# A helical minibinder against an archaeal dihydrofolate reductase

The surface covered by this binder, on dihydrofolate reductase from a Euryarchaeota archaeon, comprised a long loop with exposed backbone, an adjoining hydrophobic cleft and a rim of charged side chains. The binder was a three-helix protein of 74 residues.

Target sequence: MEITLIAAFDKNQAIGKQGDLPWHLSSDLKHFKKITTGNTIIMGRKTFDSIGKALPNRKNIVLTRNEKWEYEDIITINNPNEINSICKNENEIFIIGGAEIYKAFLKTATKMILSYVETEVEFADAFFPVFEKEHWTIVNQSELIREEKDDFPYRIMTLKRVVK

Starting binder sequence: ETVIEELRRFVAYLEDEPDDDPYIQFQNMRALRGLRREVERESREGRLTEEEYREARRLLRYWGRKLRRWLRSN

Here is the predicted structure of the unmutated complex.
């Protein structure tokens, strides 16, 4: 089973600023929708609360330490290891954030789809976790992407964990 | 690019490309809130005219209400 982190971050791995998105990348959002539709997604409770509903056409899992938290049409887990039984027949699952959730799954992740945004956000306070690049190999790299309505150029990198 | 120019461009995107996916609209809301914080900062630091600030506040209020209403309803 592939455990895939999907994220966009700046040159310093910033993913957010006071709960807000520090950019708008229309084409990257469409890429996210395309990849995750029809698949299982895992998110933190704060991220779910901000969206306010299950994302349609996707199996929604929420990781929270609050054992009493539940929501209609949401599978709740309290420990990252619970994905092994809940998702054992799945080919790939997607970790969609936030920062604490990326960190919680980084050690077990097998793949990352990362949008490297060509900017440096001032006063960012949420970051994609630092990872050891020698443990990962780039298996796909997009051309530099900039559409008229995107704030910044970006490049999509697909990395796989080195098996040794 | 100034923050008011950035806001105008983002508003044009919101006007031209409606999407019925809650994740996309949620991220649009986050981006709009980020722009609101930048507008307030630039205003405090004297880098916006009074007219630009007034325009920015109108756009932020209108689209903030519109996106929030959409997210509650969908």
């Amino acid at each position: 089973m592939e455990i895939t982190l999907i994220a966009a971050f700046d040159k310093n791995q910033a993913i957010g600023k006071q709960g807000d998105l520090p950019w708008h990348l229309s084409s990257d959002l469409k890429h996210f929708k395309k990849i995750t539709t029809g698949n299982t997604i895992i998110m933190g409770r704060k991220t779910f609360d901000s969206i306010g509903k299950a994302l349609p056409n996707r199996k929604n899992i929420v990781l929270t330490r609050n054992e009493k938290w539940e929501y209609e049409d949401i599978i709740t887990i309290n420990n990252p290891n619970e994905i092994n039984s809940i998702c054992k027949n799945e080919n790939e699952i997607f970790i969609i954030g936030g920062a604490e959730i990326y960190k919680a799954f980084l050690k077990t992740a097998t793949k990352m789809i990362l949008s490297y945004v060509e900017t440096e956000v001032e006063f960012a306070d949420a970051f994609f976790p630092v990872f050891e690049k020698e443990h990962w190999t780039i298996v796909n790299q997009s051309e530099l992407i900039r559409e008229e309505k995107d704030d910044f150029p970006y490049r999509i990198m697909t990395l796989k964990r080195v098996v040794k | 690019e100034t923050v008011i120019e950035e806001l105008r461009r983002f508003v044009a995107y919101l006007e031209d490309e409606p999407d019925d996916d809650p994740y996309i609209q949620f991220q649009n809301m986050r981006a709009l809130r980020g722009l609101r914080r930048e507008v307030e900062r630039e205003s405090r630091e004297g880098r916006l005219t009074e007219e630009e600030y007034r325009e920015a506040r109108r756009l932020l209020r209108y689209w903030g209400r519109k996106l929030r209403r959409w997210l509650r309803s969908n």

The structures and binding outcomes here came from computation, not measurement, and are best read as plausible estimates.

In the starting design, binder helix 2 lay along the site. Its Tyr23, Ile24, Phe26 and Gln27 faced the cleft, lined by target Leu21, Leu29, Phe32, Ile51 and Leu55, while its Arg30, Arg33 and Arg37 met the loop around target Asp20. Helix 1 reached target His24, Lys149 and Asp151, and the binder's acidic connecting loop faced target Lys30, Lys33 and Arg58. Each candidate was made from, and compared with, the best design at that point, called the current lead.

## The loop around target His24 and the end of binder helix 1

Candidate 1 changed alanine 31 to histidine, and versus the starting design it was predicted to be by far the stronger binder. The alanine had only grazed target Leu21, Trp23 and His24. The histidine hydrogen-bonded to the backbone of Leu21 and Trp23 and rested against Trp23 and His24. A ring with polar nitrogens probably suited this spot because it could both fill the space and pair with exposed peptide groups. Binder Arg30 gave up a backbone hydrogen bond to target Leu21, and binder Arg33 its packing against target Asp20. This candidate became the current lead.

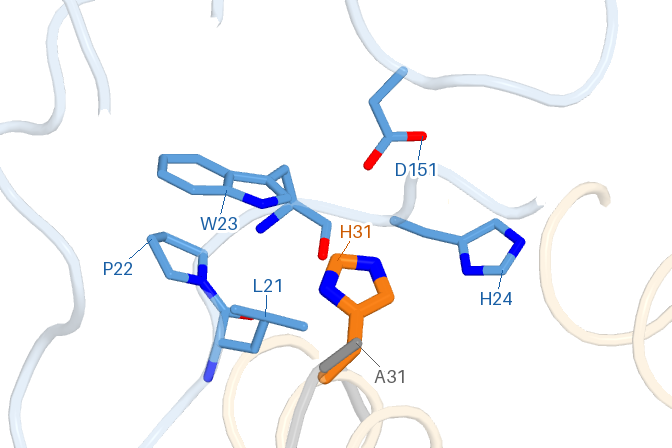
Alanine 31 to histidine beside target Leu21, Pro22, Trp23 and His24, with the old side chain in gray, the new one in orange and target residues in blue. Each close-up shows one of several predicted models, with close polar atoms joined by dashes; the discussion ignores those that don't recur across predictions.

Candidate 2 changed aspartate 16 to glycine, and predicted binding held about level. In this background neither residue, at the end of helix 1, kept a steady contact with the target, which fitted the lack of effect. The substitution was not retained in this round.

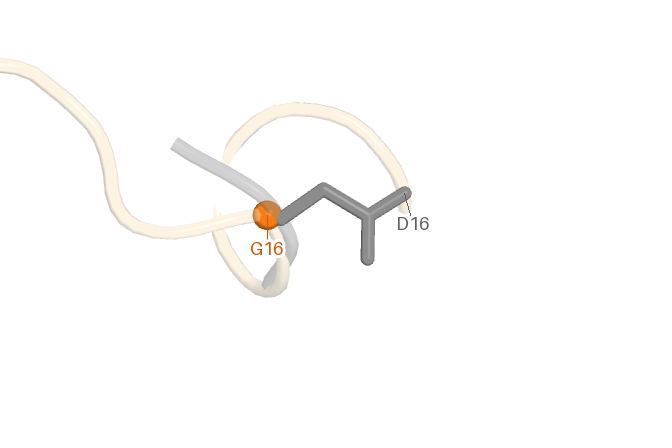
Aspartate 16 to glycine, with no target residue near enough to be drawn.

Candidate 3 combined tyrosine 23 to leucine with histidine 31 to leucine, and was expected to bind far more weakly than the current lead. Binder Tyr23 had nestled against target Phe32, Ile51 and Leu55, while binder His31 had bonded to the loop backbone. The variant could not be placed on the target with confidence, so its contacts were unknown. Losing an aromatic ring in the cleft or the hydrogen bonds at the loop could have been responsible, but the effects could not be separated.

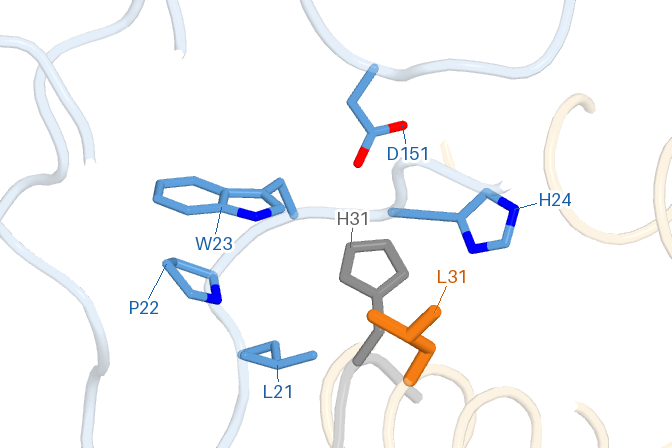
Histidine 31 to leucine, with target Leu21, Pro22, Trp23 and His24.

## The target loop from Gln18 to Trp23

Candidate 4 changed arginine 30 to tyrosine, and against the current lead it was modelled as much the weaker binder. The arginine had lain along target Asp20 and Leu21 and hydrogen-bonded to the backbone of Gly19 and Asp20. The tyrosine merely brushed target Ser50. Binder His31 also lost its bonds to the loop backbone and binder Arg33 its salt bridge to target Asp20, although binder Asn28 gained a hydrogen bond to target His24. A rigid ring apparently could not replace a long, flexible hydrogen-bond donor.

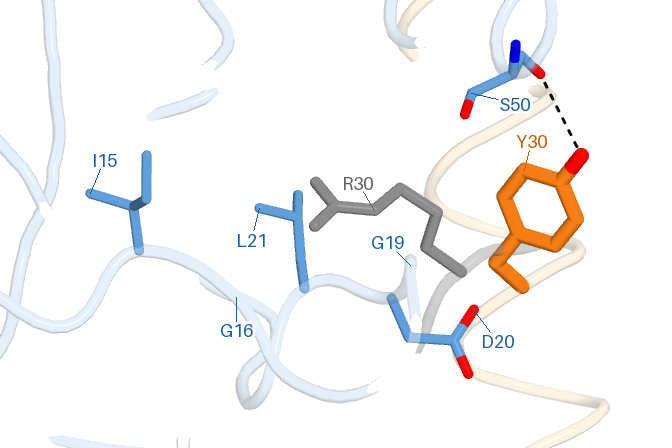
Arginine 30 to tyrosine, with target Gly19, Asp20, Leu21 and Ser50.

Candidate 5 paired histidine 31 to valine with arginine 37 to histidine, and computed binding worsened. The valine touched target Leu21 and His24, but its side chain could not hydrogen-bond to the backbone. At position 37, a salt bridge to target Asp20 and contact with Gln18 gave way to a hydrogen bond to Asp20. Both substitutions reduced polar contact with the loop, so either could have contributed.

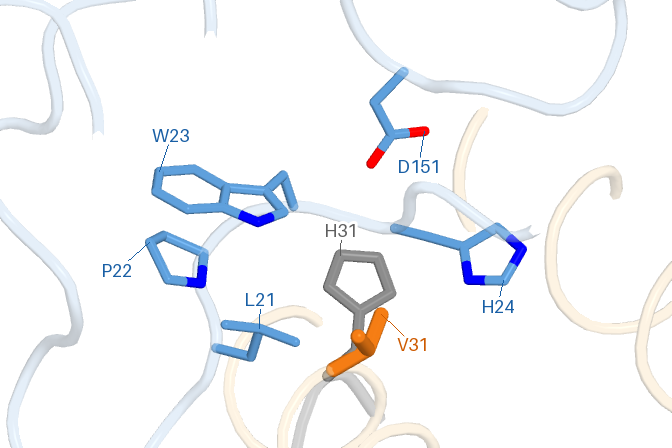
Histidine 31 to valine, with target Leu21, Trp23, His24 and Asp151.

## The cleft and its borders

Candidate 6 changed isoleucine 24 to methionine and glutamine 27 to glycine, and was predicted to show far weaker binding than the current lead. The isoleucine had leaned on target Leu29 and Lys33, and the glutamine on target Leu21 and Leu29. No reliable bound arrangement emerged. Glycine removed a side chain from the cleft and may have destabilized the helix, though the more flexible methionine could have shared the blame.

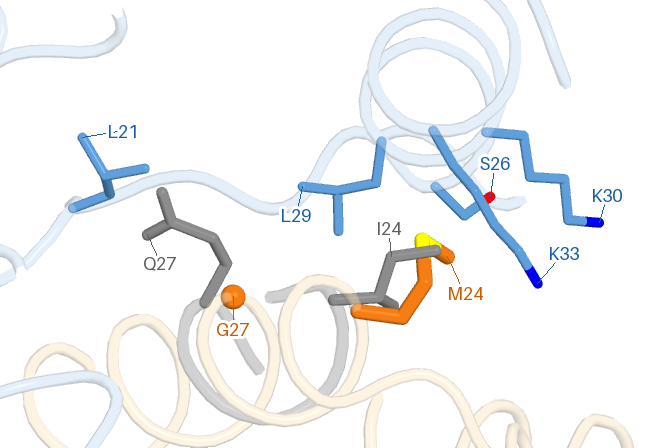
Isoleucine 24 to methionine and glutamine 27 to glycine, with target Leu21, Leu29 and Lys33.

Candidate 7 carried aspartate 19 to glutamate and arginine 30 to valine, and beside the current lead it was computed to be a much weaker binder. The glutamate preserved the salt bridge to target Lys33. The valine still touched target Asp20 but made none of the arginine's bonds to the backbone. Target Leu21 also lost its contact with binder Gln27 and its hydrogen bond with binder His31, while binder Asn28 bonded to target His24. The contacts pointed toward position 30, although the valine was never tested alone.

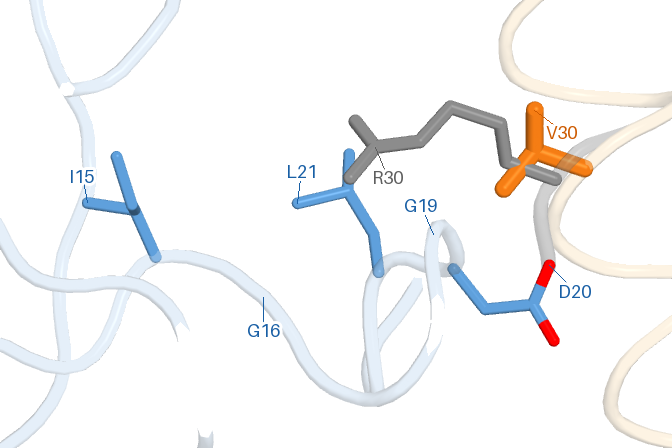
Arginine 30 to valine, with target Gly19, Asp20 and Leu21.

Candidate 8 changed glutamine 25 to isoleucine and leucine 71 to lysine, and predicted binding improved. Position 25 had no lasting target contact before or after. On helix 3, the lysine kept the leucine's backbone hydrogen bond to target Lys53 and added a hydrogen bond to the backbone of target Ser50. The binder's own Asp20 lost a salt bridge to target Lys33. Lysine's long reach and terminal amine may have suited the edge of the cleft, but an effect of Ile25 within the binder could not be excluded. Both substitutions passed into the current lead.

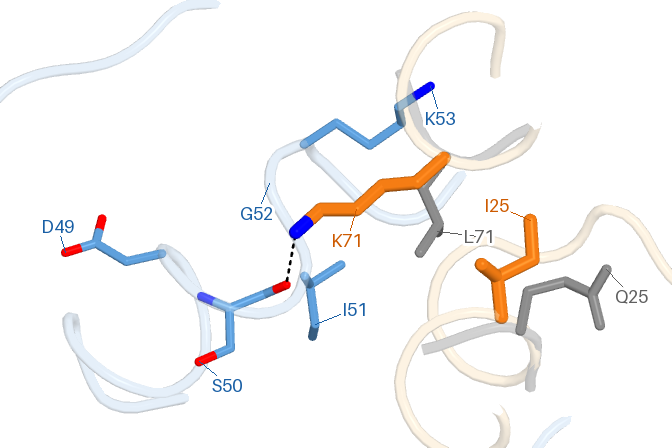
Leucine 71 to lysine and glutamine 25 to isoleucine, with target Ser50, Ile51, Gly52 and Lys53.

## Target Asp20 and the charged rim

Candidate 9 changed arginine 30 to threonine, and was expected to bind more weakly than the current lead. The threonine stayed against target Asp20 but lost the contact with Leu21 and the bonds to the Gly19 and Asp20 backbone. Binder His31 also lost its hydrogen bond to target Leu21. New contacts from binder Tyr23 to target Ile51 and from binder Asn28 to target His24 did not make up the difference. A short polar side chain seemed unable to stand in for arginine.

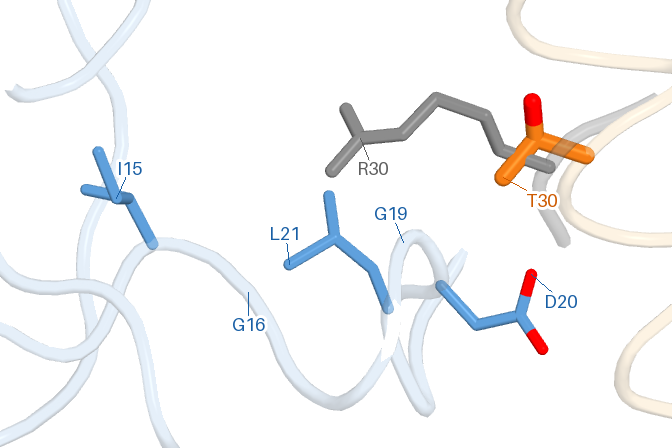
Arginine 30 to threonine, with target Ile15, Gly16, Gly19, Asp20 and Leu21.

Candidate 10 combined aspartate 21 to alanine with arginine 37 to lysine, and versus the current lead it was predicted to be far the weaker binder. The aspartate had rested against target Lys33 and formed a salt bridge with target Arg58. The arginine had touched target Gln18 and paired with target Asp20. The variant's placement was too uncertain to read contacts from. Lysine kept the positive charge whereas alanine erased a negative one, which made position 21 the likelier cause without proving it.

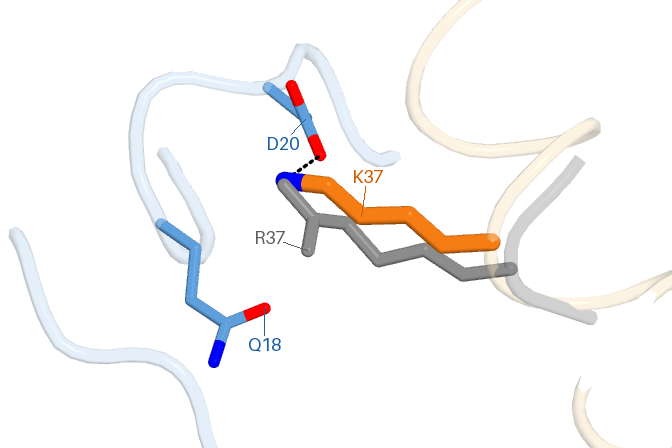
Arginine 37 to lysine, with target Gln18 and Asp20.

Candidate 11 repeated aspartate 16 to glycine, now alongside Ile25 and Lys71, and modelled binding improved. Here the aspartate had formed a salt bridge with target Lys149, whereas the glycine made no persistent contact. Binder Glu17 lost its salt bridge to target Lys30, and binder Asp19 settled against target Lys33. These contacts did not explain the gain. Glycine may have eased the turn out of helix 1, but its neutral showing in candidate 2 suggested that any benefit depended on the background. It was carried forward in the current lead.

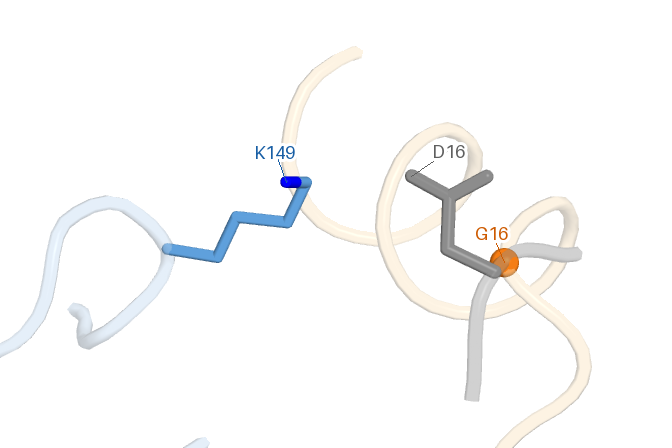
Aspartate 16 to glycine, with target Lys149.

## The binder's aromatic residues in the cleft

Candidate 12 changed phenylalanine 26 to leucine, and was predicted to show weaker binding than the current lead. Both side chains lay against target Ser50 and Ile51, so the contact partners alone did not account for the drop. The broader, flatter ring presumably covered that wall of the cleft more fully.

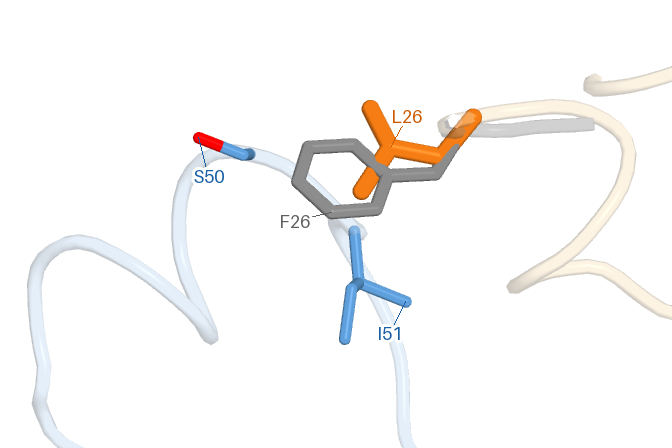
Phenylalanine 26 to leucine, with target Ser50 and Ile51.

Candidate 13 changed tyrosine 23 to tryptophan and lysine 71 to histidine, and was computed to be about as good a binder as the current lead. The tryptophan kept the contacts with target Phe32 and Leu55 and added Ile51. The histidine bonded to the backbone of target Ile51 in place of Ser50, kept the backbone bond to target Lys53 and also leaned on that residue. Binder Asn74 lost its own backbone bond to Lys53. Either both substitutions were tolerated or their effects cancelled, and neither was kept.

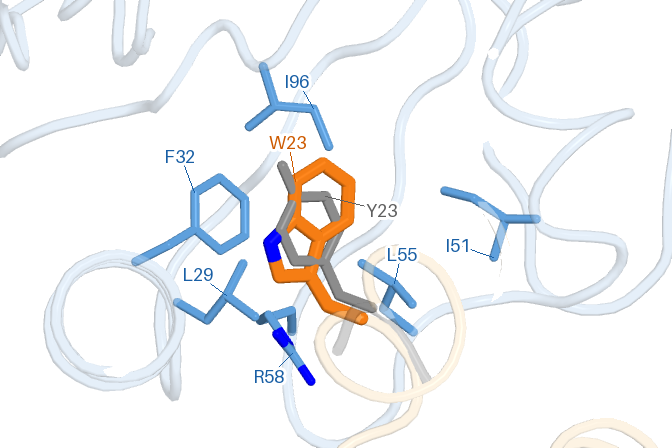
Tyrosine 23 to tryptophan, with target Leu29, Phe32, Ile51, Leu55 and Ile96.

Candidate 14 paired tyrosine 23 to phenylalanine with histidine 31 to threonine, and predicted binding worsened. The phenylalanine held on to target Phe32 and Leu55 and also reached Ile51. The threonine kept a hydrogen bond to the backbone of target Trp23 but lost the one to Leu21, along with the packing against Trp23 and His24. The reduced contact at position 31 was the more plausible cause, although removal of the tyrosine hydroxyl was not tested separately.

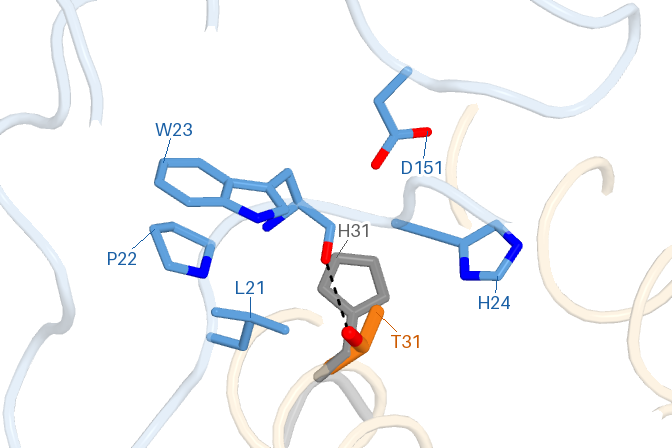
Histidine 31 to threonine, with target Leu21, Pro22, Trp23 and His24.

## The binder's arginines along the loop

Candidate 15 changed arginine 33 to glutamine and arginine 37 to lysine, and was expected to bind on a par with the current lead. The glutamine only skimmed target Asp20, giving up a salt bridge there and a hydrogen bond to the Gly19 backbone. The lysine kept position 37's packing and salt bridge with target Asp20, and traded packing against target Gln18 for a bond to its backbone. The remaining positive charge near Asp20 was apparently sufficient. The current lead stayed unchanged.

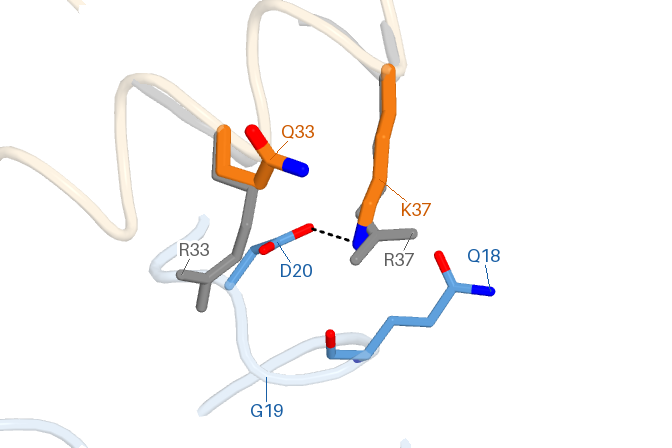
Arginine 37 to lysine and arginine 33 to glutamine, with target Gln18, Gly19 and Asp20.

Candidate 16 changed arginine 30 to leucine, and versus the current lead it was modelled as the weaker binder. The leucine kept a hydrophobic contact with target Leu21 but lost the packing against Asp20 and the bonds to the Gly19 and Asp20 backbone. Contacts elsewhere survived, suggesting that the arginine's own interactions mattered beyond any support it gave binder His31.

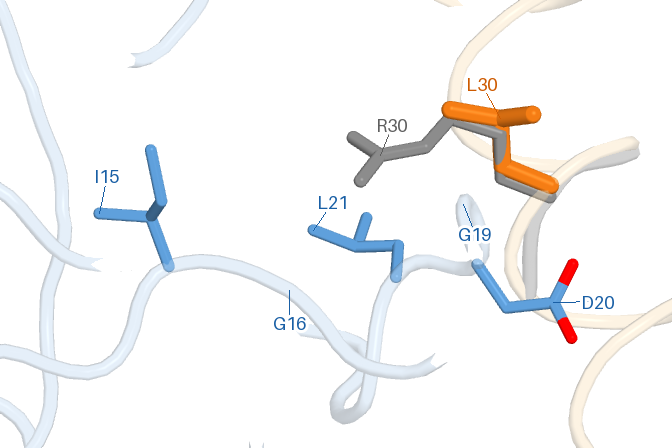
Arginine 30 to leucine, with target Gly19, Asp20 and Leu21.

## The whole interface

The best design overall was candidate 11, predicted to bind far better than the start and modelled with a confident interface. It differed from the start by Gly16, Ile25, His31 and Lys71.

Final binder sequence: ETVIEELRRFVAYLEGEPDDDPYIIFQNMRHLRGLRREVERESREGRLTEEEYREARRLLRYWGRKLRRWKRSN

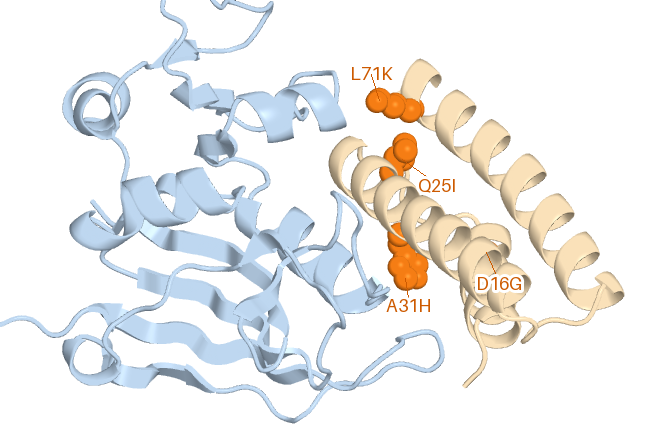
The whole final complex, with the target in pale blue, the binder in pale orange and the side chains that differ from the start as orange spheres.

Above all, the predictions favored side chains that hydrogen-bonded to the target's backbone between Gly19 and Trp23 while packing against that loop: arginine at binder position 30 and histidine at 31. In the cleft they favored aromatic rings, with phenylalanine at binder position 26 and tyrosine, or possibly tryptophan, at 23. Toward the edges they favored binder Lys71 together with Ile25, and Gly16 in that background. Binder positions 33 and 37 were more forgiving, accepting glutamine and lysine together while a salt bridge to target Asp20 remained.

The predictions argued against tyrosine, short or aliphatic side chains at binder position 30, and against leucine at 26. Every design with a small or aliphatic residue at 31 also fared worse than its histidine counterpart, though most carried a second substitution. On the evidence of paired substitutions only, they also favored keeping binder Ile24 and Gln27 against target Leu29, and an acidic residue at binder position 21 opposite target Arg58.